Researcher: The target is a LysR family transcriptional regulator from Alphaproteobacteria, possibly one domain of it: MAKSDNLNRLAYFVAVFETGSFTLAAERLGVGKSIVSRQITQLERELGVFLLVRTTRKVAPSKAGQVFYMRCRKILALADQAFAEMSRMKTALQ

The starting binder is a nanobody: QVQLQESGGGLVQAGGSLRLSCAASGTTFSTKNVGWYRQAPGKERELVAGIVISGSTFYADSVKGRFTISRDNAKNTVYLQMNSLKPEDTAVYYCAVARPSYFGIYYEPAYWGQGTQVTVSS

The predicted pose of the binder on its target:
Amino acid sequence: MAKSDNLNRLAYFVAVFETGSFTLAAERLGVGKSIVSRQITQLERELGVFLLVRTTRKVAPSKAGQVFYMRCRKILALADQAFAEMSRMKTALQ
Amino acid sequence: QVQLQESGGGLVQAGGSLRLSCAASGTTFSTKNVGWYRQAPGKERELVAGIVISGSTFYADSVKGRFTISRDNAKNTVYLQMNSLKPEDTAVYYCAVARPSYFGIYYEPAYWGQGTQVTVSS
């Protein structure tokens, strides 16, 4: 699997971290629940660490997951800002 | 209309503790990502700690092990317990509630409190 696919997987991981639920994350992202789970599992394999652990009641982050989330926030915020800037330029040119 | 009010700041000696509170109206903290940020003179506002919808928490490296964020849903209040305070923790502390970003991929701070001053003397 290409390493560039991991960039999209950051969004899947962030959504699960924030919601605590594969189902709610899938709804936020507009994708199938099984896709979210598979993509995060593949990301964990490529990093060599677990980012999420299951508890008796919910999905929870590991210590590595908490650290990785801090980095993912910055990456996704910059990407979102870039898209938002382009949308504002489209409106201003009309 | 969302309104956030911080309290609990003040002057404290290095090594001491403070507990900040953020009470909200017009929004419900149990369904939102909430963060504490701080801004020291001449510096950019920085994330200190956060608690997400699921209840999971995260911290900036500079405060990990010393600060604890928590949420009391019954009081619609978020707390920041600050222990082992250092002079470099001196800043105005703000709470913020996130909203979905432009594409809904990331939740970003959208509503801010007025801030509470924390001053740590050596």

Where do they meet?

Modeller: All structures and binding effects here are computed, and none is measured. Numbering runs sequentially along each chain, not by an antibody scheme. The site is mostly helical. The binder's CDR2 loop lies against target F17, E18 and Y69, while CDR3 reaches target A11, R28, L76, D80 and F83. Each candidate is compared with the template, the best design so far.

Researcher: Take V to L at position 52 and Y to H at 102. Binder V52 packs on target F17, E18 and Y69; Y102 rests on F83, its backbone hydrogen-bonded to D80. What is the binding consequence?

Modeller: Greatly reduced binding is predicted, with no reliable pose. Leucine may crowd its neighbours, or histidine may cover F83 poorly; either change could be responsible.

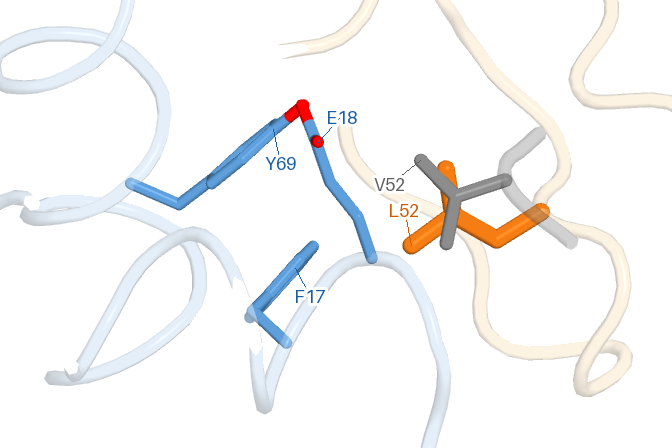
V to L at 52 beside target F17, E18 and Y69, with the old side chain gray, the new one orange and target residues blue. Here and below, any dashes link polar atoms that lie close in one sampled model; the description keeps to bonds found in a majority of the models.

Researcher: Evaluate I to L at 105 with Y to H at 107. These CDR3 residues touch target A11 and R28, respectively.

Modeller: No discernible effect on predicted affinity, so the template stays. L105 reaches A11, A15, R28 and L29, the H107 backbone hydrogen-bonds to R73, and binder F58 adds contact with F17. The extra contacts bring no evident benefit.

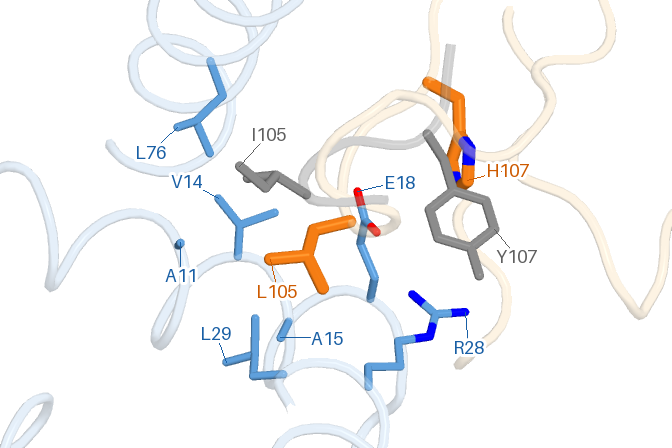
I to L at 105 and Y to H at 107, with target A11, A15, R28 and L29.

Researcher: True or false: V to M at 52, against target F17, E18 and Y69, plus Y to H at 107, against R28, would cost binding.

Modeller: True; a large loss is predicted, and the placement is uncertain. H107 is tolerated alongside L105, so suspicion falls on the long, flexible methionine.

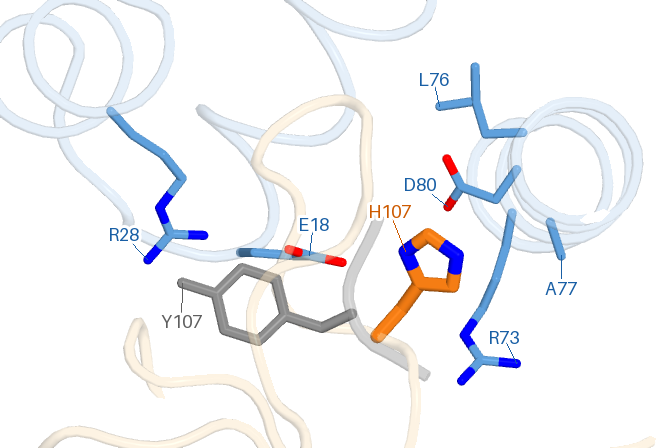
Y to H at 107, with target R28, R73 and L76.

Researcher: What about S to N at 54 with F to L at 58? In CDR2, S54 hydrogen-bonds to the backbones of target F17 and E18 and touches T19. F58 lies on Y69, M70 and R73.

Modeller: Much weaker binding is expected, without a dependable pose. The pair may disturb both the hydrogen bonds and the packing of a broad ring.

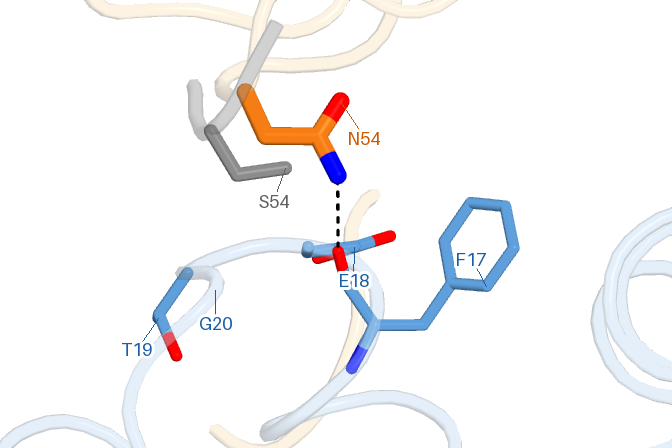
S to N at 54, with target F17 through G20.

Researcher: How does V to S at 52 alone affect affinity, given valine's contacts with target F17, E18 and Y69?

Modeller: Predicted affinity falls sharply, and no convincing pose emerges. Serine is smaller and polar, so it probably cannot replace valine's nonpolar packing against the two target rings.

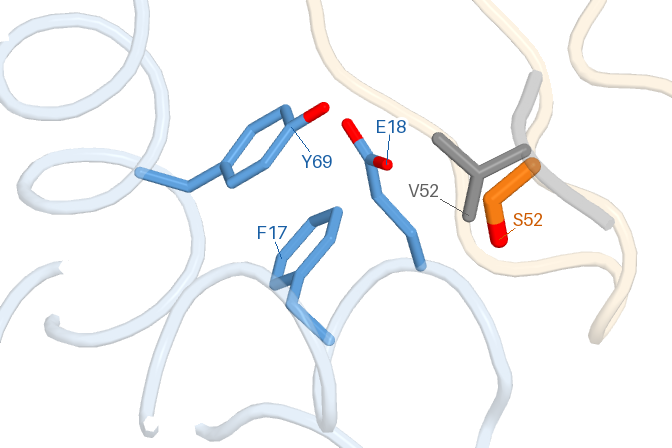
V to S at 52, with target F17, E18 and Y69.

Researcher: Would F to R at 58 with S to D at 101 cost binding? F58 covers target Y69, M70 and R73, and S101 in CDR3 hydrogen-bonds to D80.

Modeller: Yes, heavily, in the prediction, and the pose is unresolved. Each change puts a charge near a like one, arginine by R73 and aspartate by D80, so either might be repelled.

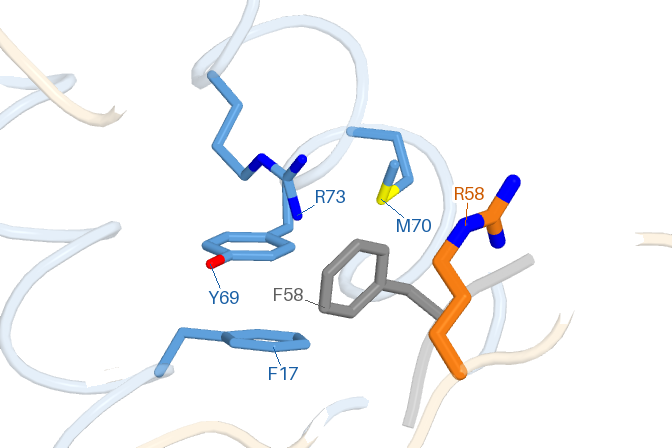
F to R at 58, with target Y69, M70 and R73.

Researcher: Summarise S to Y at 101 alone, replacing that hydrogen-bond partner of target D80.

Modeller: Reduced binding is predicted, with no trustworthy pose. Tyrosine keeps a hydroxyl but holds it much farther out, on a ring that may not fit beside D80.

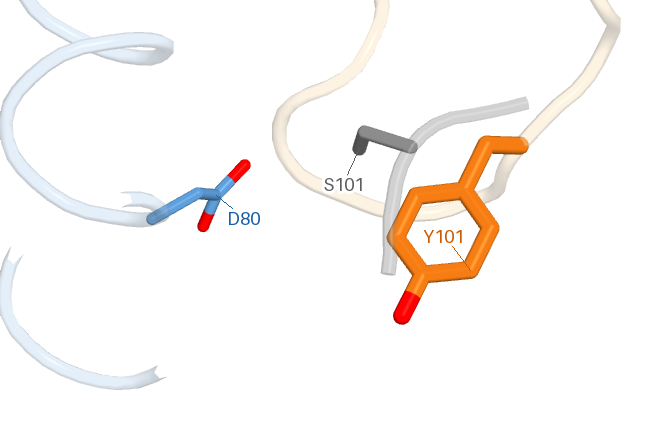
S to Y at 101, with target D80.

Researcher: Evaluate S to N at 54 with Y to A at 107. S54 bonds to the target backbone at F17 and E18, and Y107 leans on R28.

Modeller: Modelled affinity decreases greatly, leaving the placement unclear. Alanine removes a ring, but N54 is shared with an earlier poor candidate and may matter more.

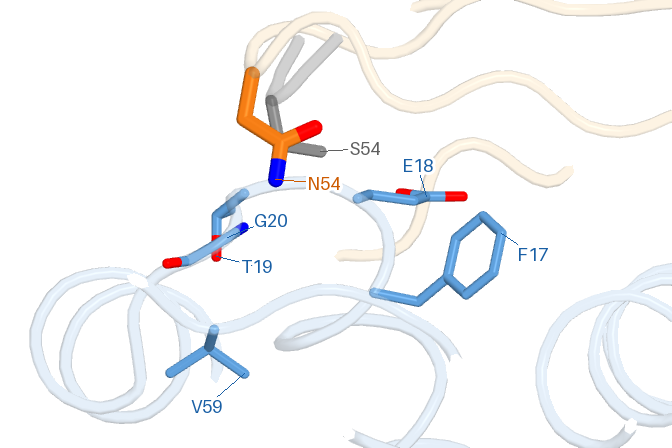
S to N at 54, with target F17 through G20 and V59.

Researcher: True or false: S to N at 54 by itself, at that same backbone contact, would cost binding.

Modeller: True; the predicted loss is large, again without a credible pose. This change is enough to account for both earlier pairs containing it, so they say little about L58 or A107. The longer amide probably cannot reproduce serine's close hydrogen bond.

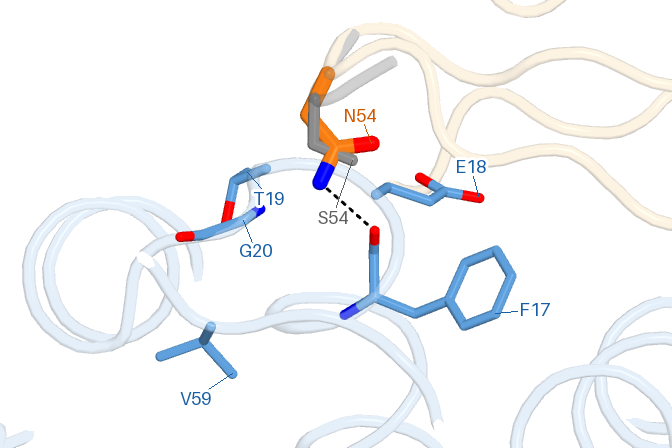
S to N at 54 alone, with target F17 through G20 and V59.

Researcher: What follows from S to T at 54, where serine nestles against target F17, E18 and T19?

Modeller: Greatly reduced binding is predicted, with no settled pose. Threonine keeps the hydroxyl and adds only a methyl, which suggests there is very little spare room.

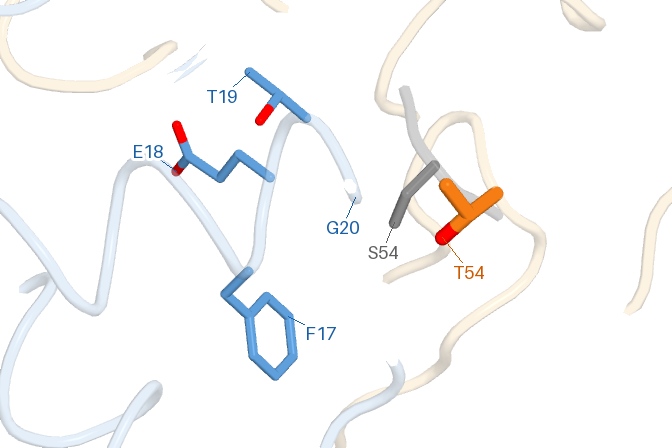
S to T at 54, with target F17 through G20.

Researcher: Evaluate F to L at 103 with Y to R at 106. In CDR3, F103 touches target F83 and bonds to D80 through its backbone; Y106 rests on L76.

Modeller: Predicted affinity decreases, and the pose is doubtful. Losing either ring could weaken packing on this helix, and arginine is an unlikely partner for nonpolar L76, but the effects cannot be separated.

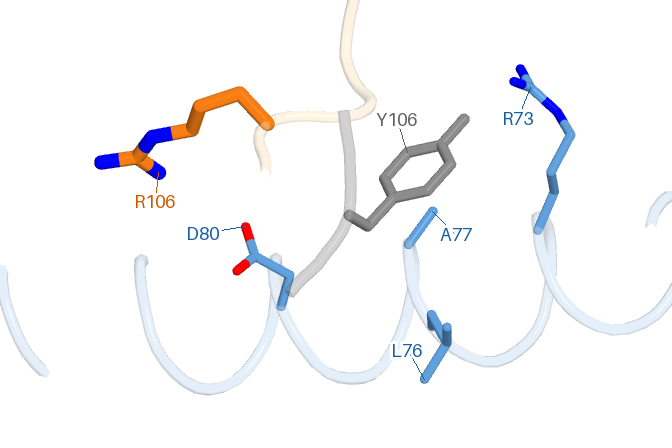
Y to R at 106, overlaid on the earlier design's pose, with target R73, L76, A77 and D80.

Researcher: Would Y to F at 102 with G to P at 104 cost binding? Y102 contacts target D80 and F83, while G104 only grazes R28.

Modeller: Yes, a great deal is predicted to be lost, with no firm pose. Phenylalanine only drops a hydroxyl, whereas proline restricts the backbone, so a distorted CDR3 is plausible but unproven.

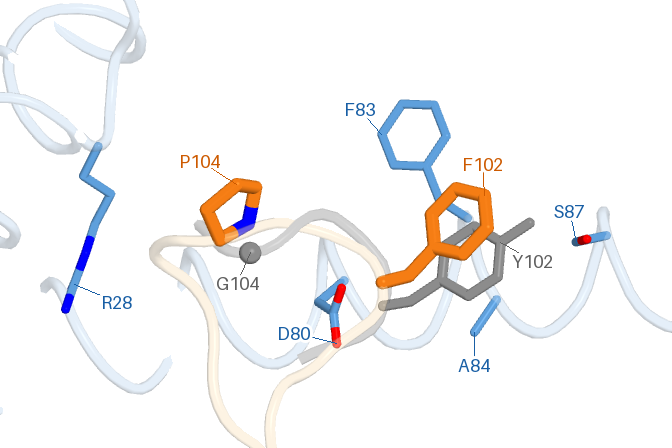
Y to F at 102 and G to P at 104, with target R28, D80 and F83.

Researcher: Summarise S to L at 54, again at the contact with target F17, E18 and T19.

Modeller: Far weaker binding is expected, and the binder finds no clear placement. Leucine adds bulk and cannot donate a side-chain hydrogen bond. Together with asparagine and threonine, it points to a tight space suited to serine.

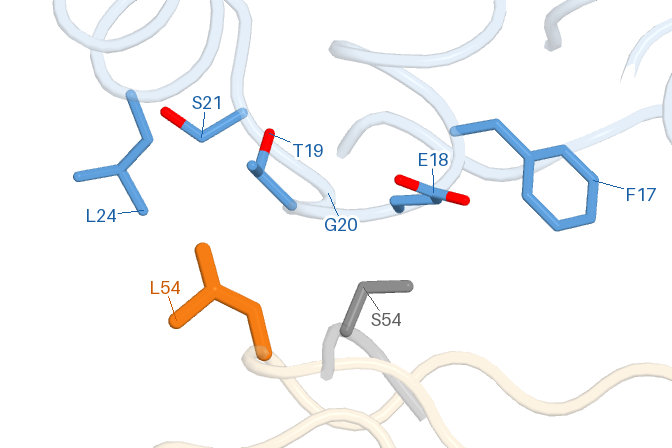
S to L at 54, with target F17 through S21 and L24.

Researcher: How does F to Y at 58, the ring on target Y69, M70 and R73, affect affinity?

Modeller: Predicted affinity is about the same, and the template stays. Y58 keeps those contacts and adds F17, while binder I53 loses its backbone hydrogen bond to E18. Keeping the ring appears to preserve the packing.

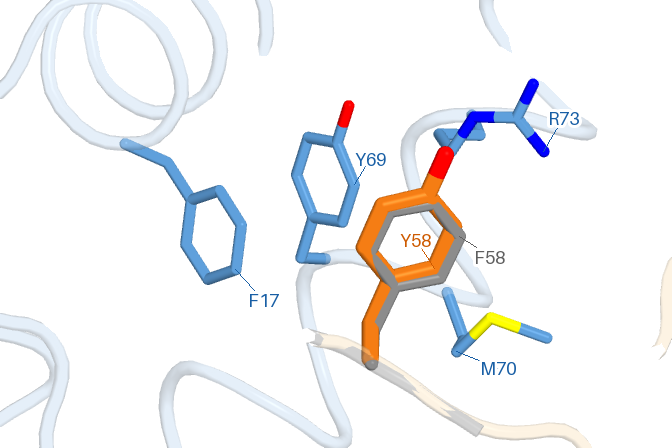
F to Y at 58, with target F17, Y69, M70 and R73.

Researcher: True or false: V to Y at 52 with G to K at 104 would cost binding. V52 sits against target F17, E18 and Y69, and G104 brushes R28.

Modeller: True; the computed loss is large and the pose unreliable. Tyrosine may be too big for valine's space, and lysine brings positive charge near R28. Either could explain it.

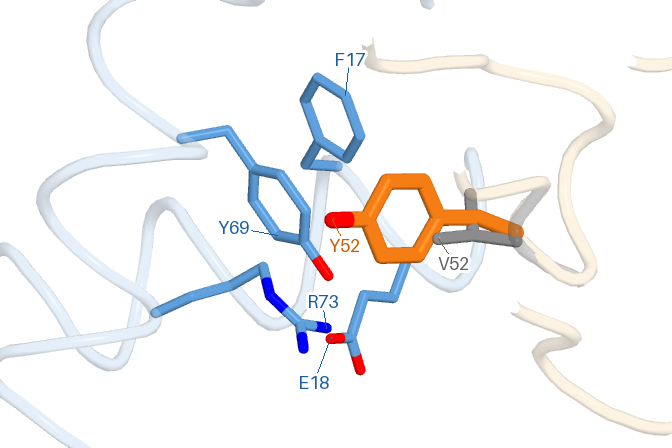
V to Y at 52, overlaid on the earlier design's pose, with target F17, E18, Y69 and R73.

Researcher: What about S to A at 56 with Y to R at 102? S56 in CDR2 touches target F17 and P61; Y102 has its backbone bond to D80 and its ring on F83.

Modeller: Enhanced binding is predicted, and this becomes the template. A56 keeps serine's contacts. R102 keeps tyrosine's, and also packs on D80 and forms a salt bridge with it. Binder I53 loses its backbone bond to E18, and F103 its contact with F83. Charge pairing is a likely contributor, though alanine may also suit its nonpolar neighbours.

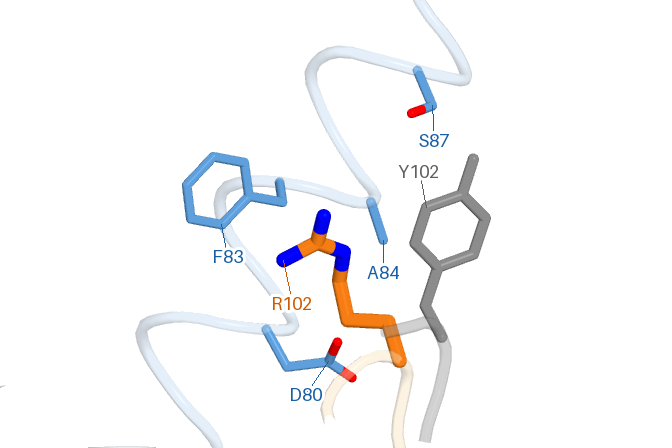
Y to R at 102, with target D80, F83, A84 and S87.

Researcher: Evaluate A to V at 56 with Y to I at 107. A56 touches target F17 and P61, and in this template Y107 only skims E18 and R73.

Modeller: Predicted affinity increases, and both changes join the template. V56 stays on F17 and P61, while I107 packs on R73, L76 and A77. Binder I53 regains its bond to E18, I105 reaches L76 and E108 hydrogen-bonds to Q81; L47 leaves M70 and V52 leaves Y69. Both branched side chains plausibly fit nonpolar surfaces better, but neither can be credited alone.

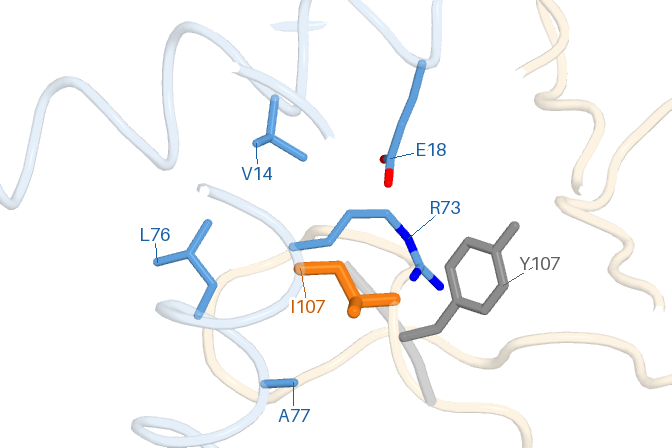
Y to I at 107, with target E18, R73, L76 and A77.

Researcher: Would G to D at 104 with I to Y at 105 cost binding? G104 lightly touches target R28 and L29, and I105 now packs on V14, A15 and L76.

Modeller: Yes, the predicted loss is large. D104 packs on R28 and bonds to it through the backbone, while Y105 touches A11 and L76 but leaves V14 and A15. Binder L47 regains M70, but F58 loses R73, F103 loses A79, and R102 loses its backbone bond to D80. A bulky ring or the loss of glycine's flexibility may displace the loop.

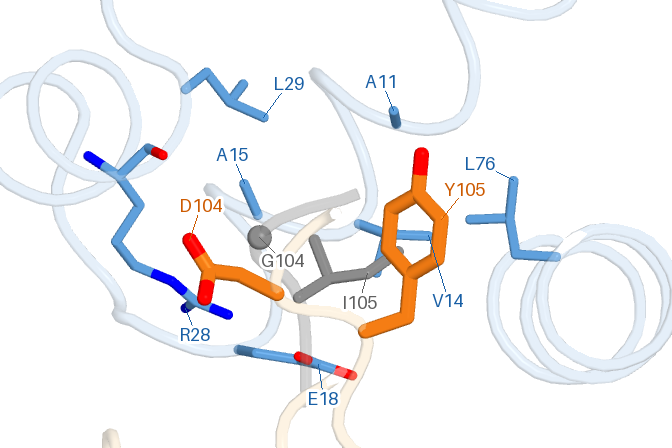
G to D at 104 and I to Y at 105, with target A11, V14, A15, R28 and L76.

Researcher: Summarise I to V at 105 alone, where isoleucine meets target V14, A15 and L76.

Modeller: Enhanced binding is predicted, making this the template. V105 packs on A11, V14 and A15. Binder F103 takes over L76, R102 packs on D80, and the T57 backbone hydrogen-bonds to Q66, while E108 loses its bond to Q81. A slightly smaller side chain probably lets the loop settle against the helices.

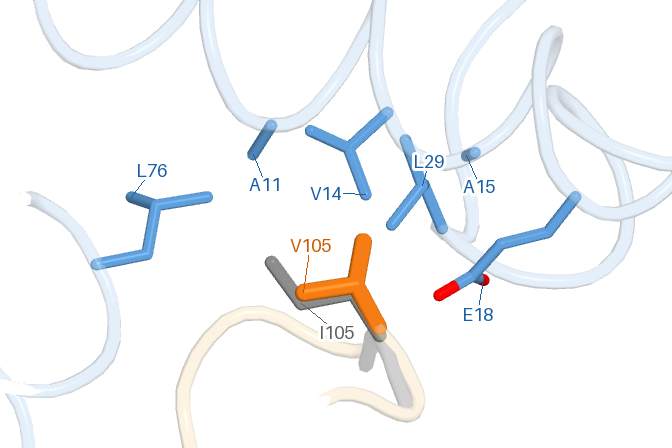
I to V at 105, with target A11, V14, A15 and L76.

Researcher: Which design is best overall?

Modeller: The current template, which carries V56, R102, V105 and I107: QVQLQESGGGLVQAGGSLRLSCAASGTTFSTKNVGWYRQAPGKERELVAGIVISGVTFYADSVKGRFTISRDNAKNTVYLQMNSLKPEDTAVYYCAVARPSRFGVYIEPAYWGQGTQVTVSS

Its predicted binding is far better than the starting design's, though the modelled interface is only moderately confident.

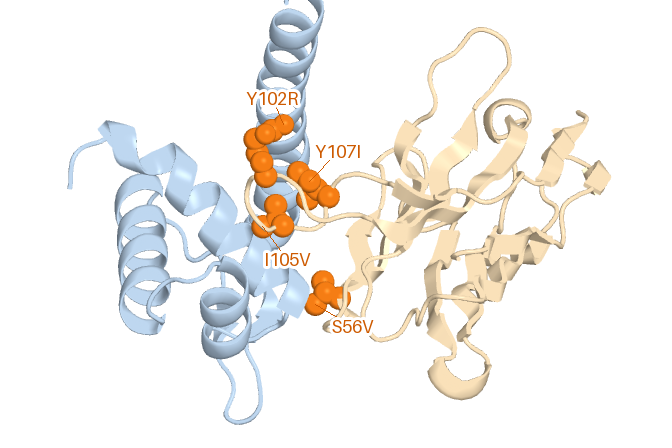
The final complex, with the target pale blue, the binder pale orange and side chains that differ from the start as orange spheres.

Researcher: What does this target want from a binder?

Modeller: In CDR2, the predictions favor serine at 54 against the target backbone at F17 and E18, valine at 52 beside F17, and an aromatic ring at 58 over Y69, M70 and R73. In CDR3, they favor a small residue at 101 beside D80 and compact valine at 105 against A11, V14 and A15. They also favor arginine at 102 pairing with D80, and branched nonpolar residues at 56, on F17 and P61, and at 107, on R73, L76 and A77, although these come from paired changes.

They argue against anything larger at 54, serine at 52 and tyrosine at 101. With less certainty, since the changes never appear alone, they discourage enlarging 52, replacing glycine 104, putting a ring at 105, or placing like charges beside target R73 and D80.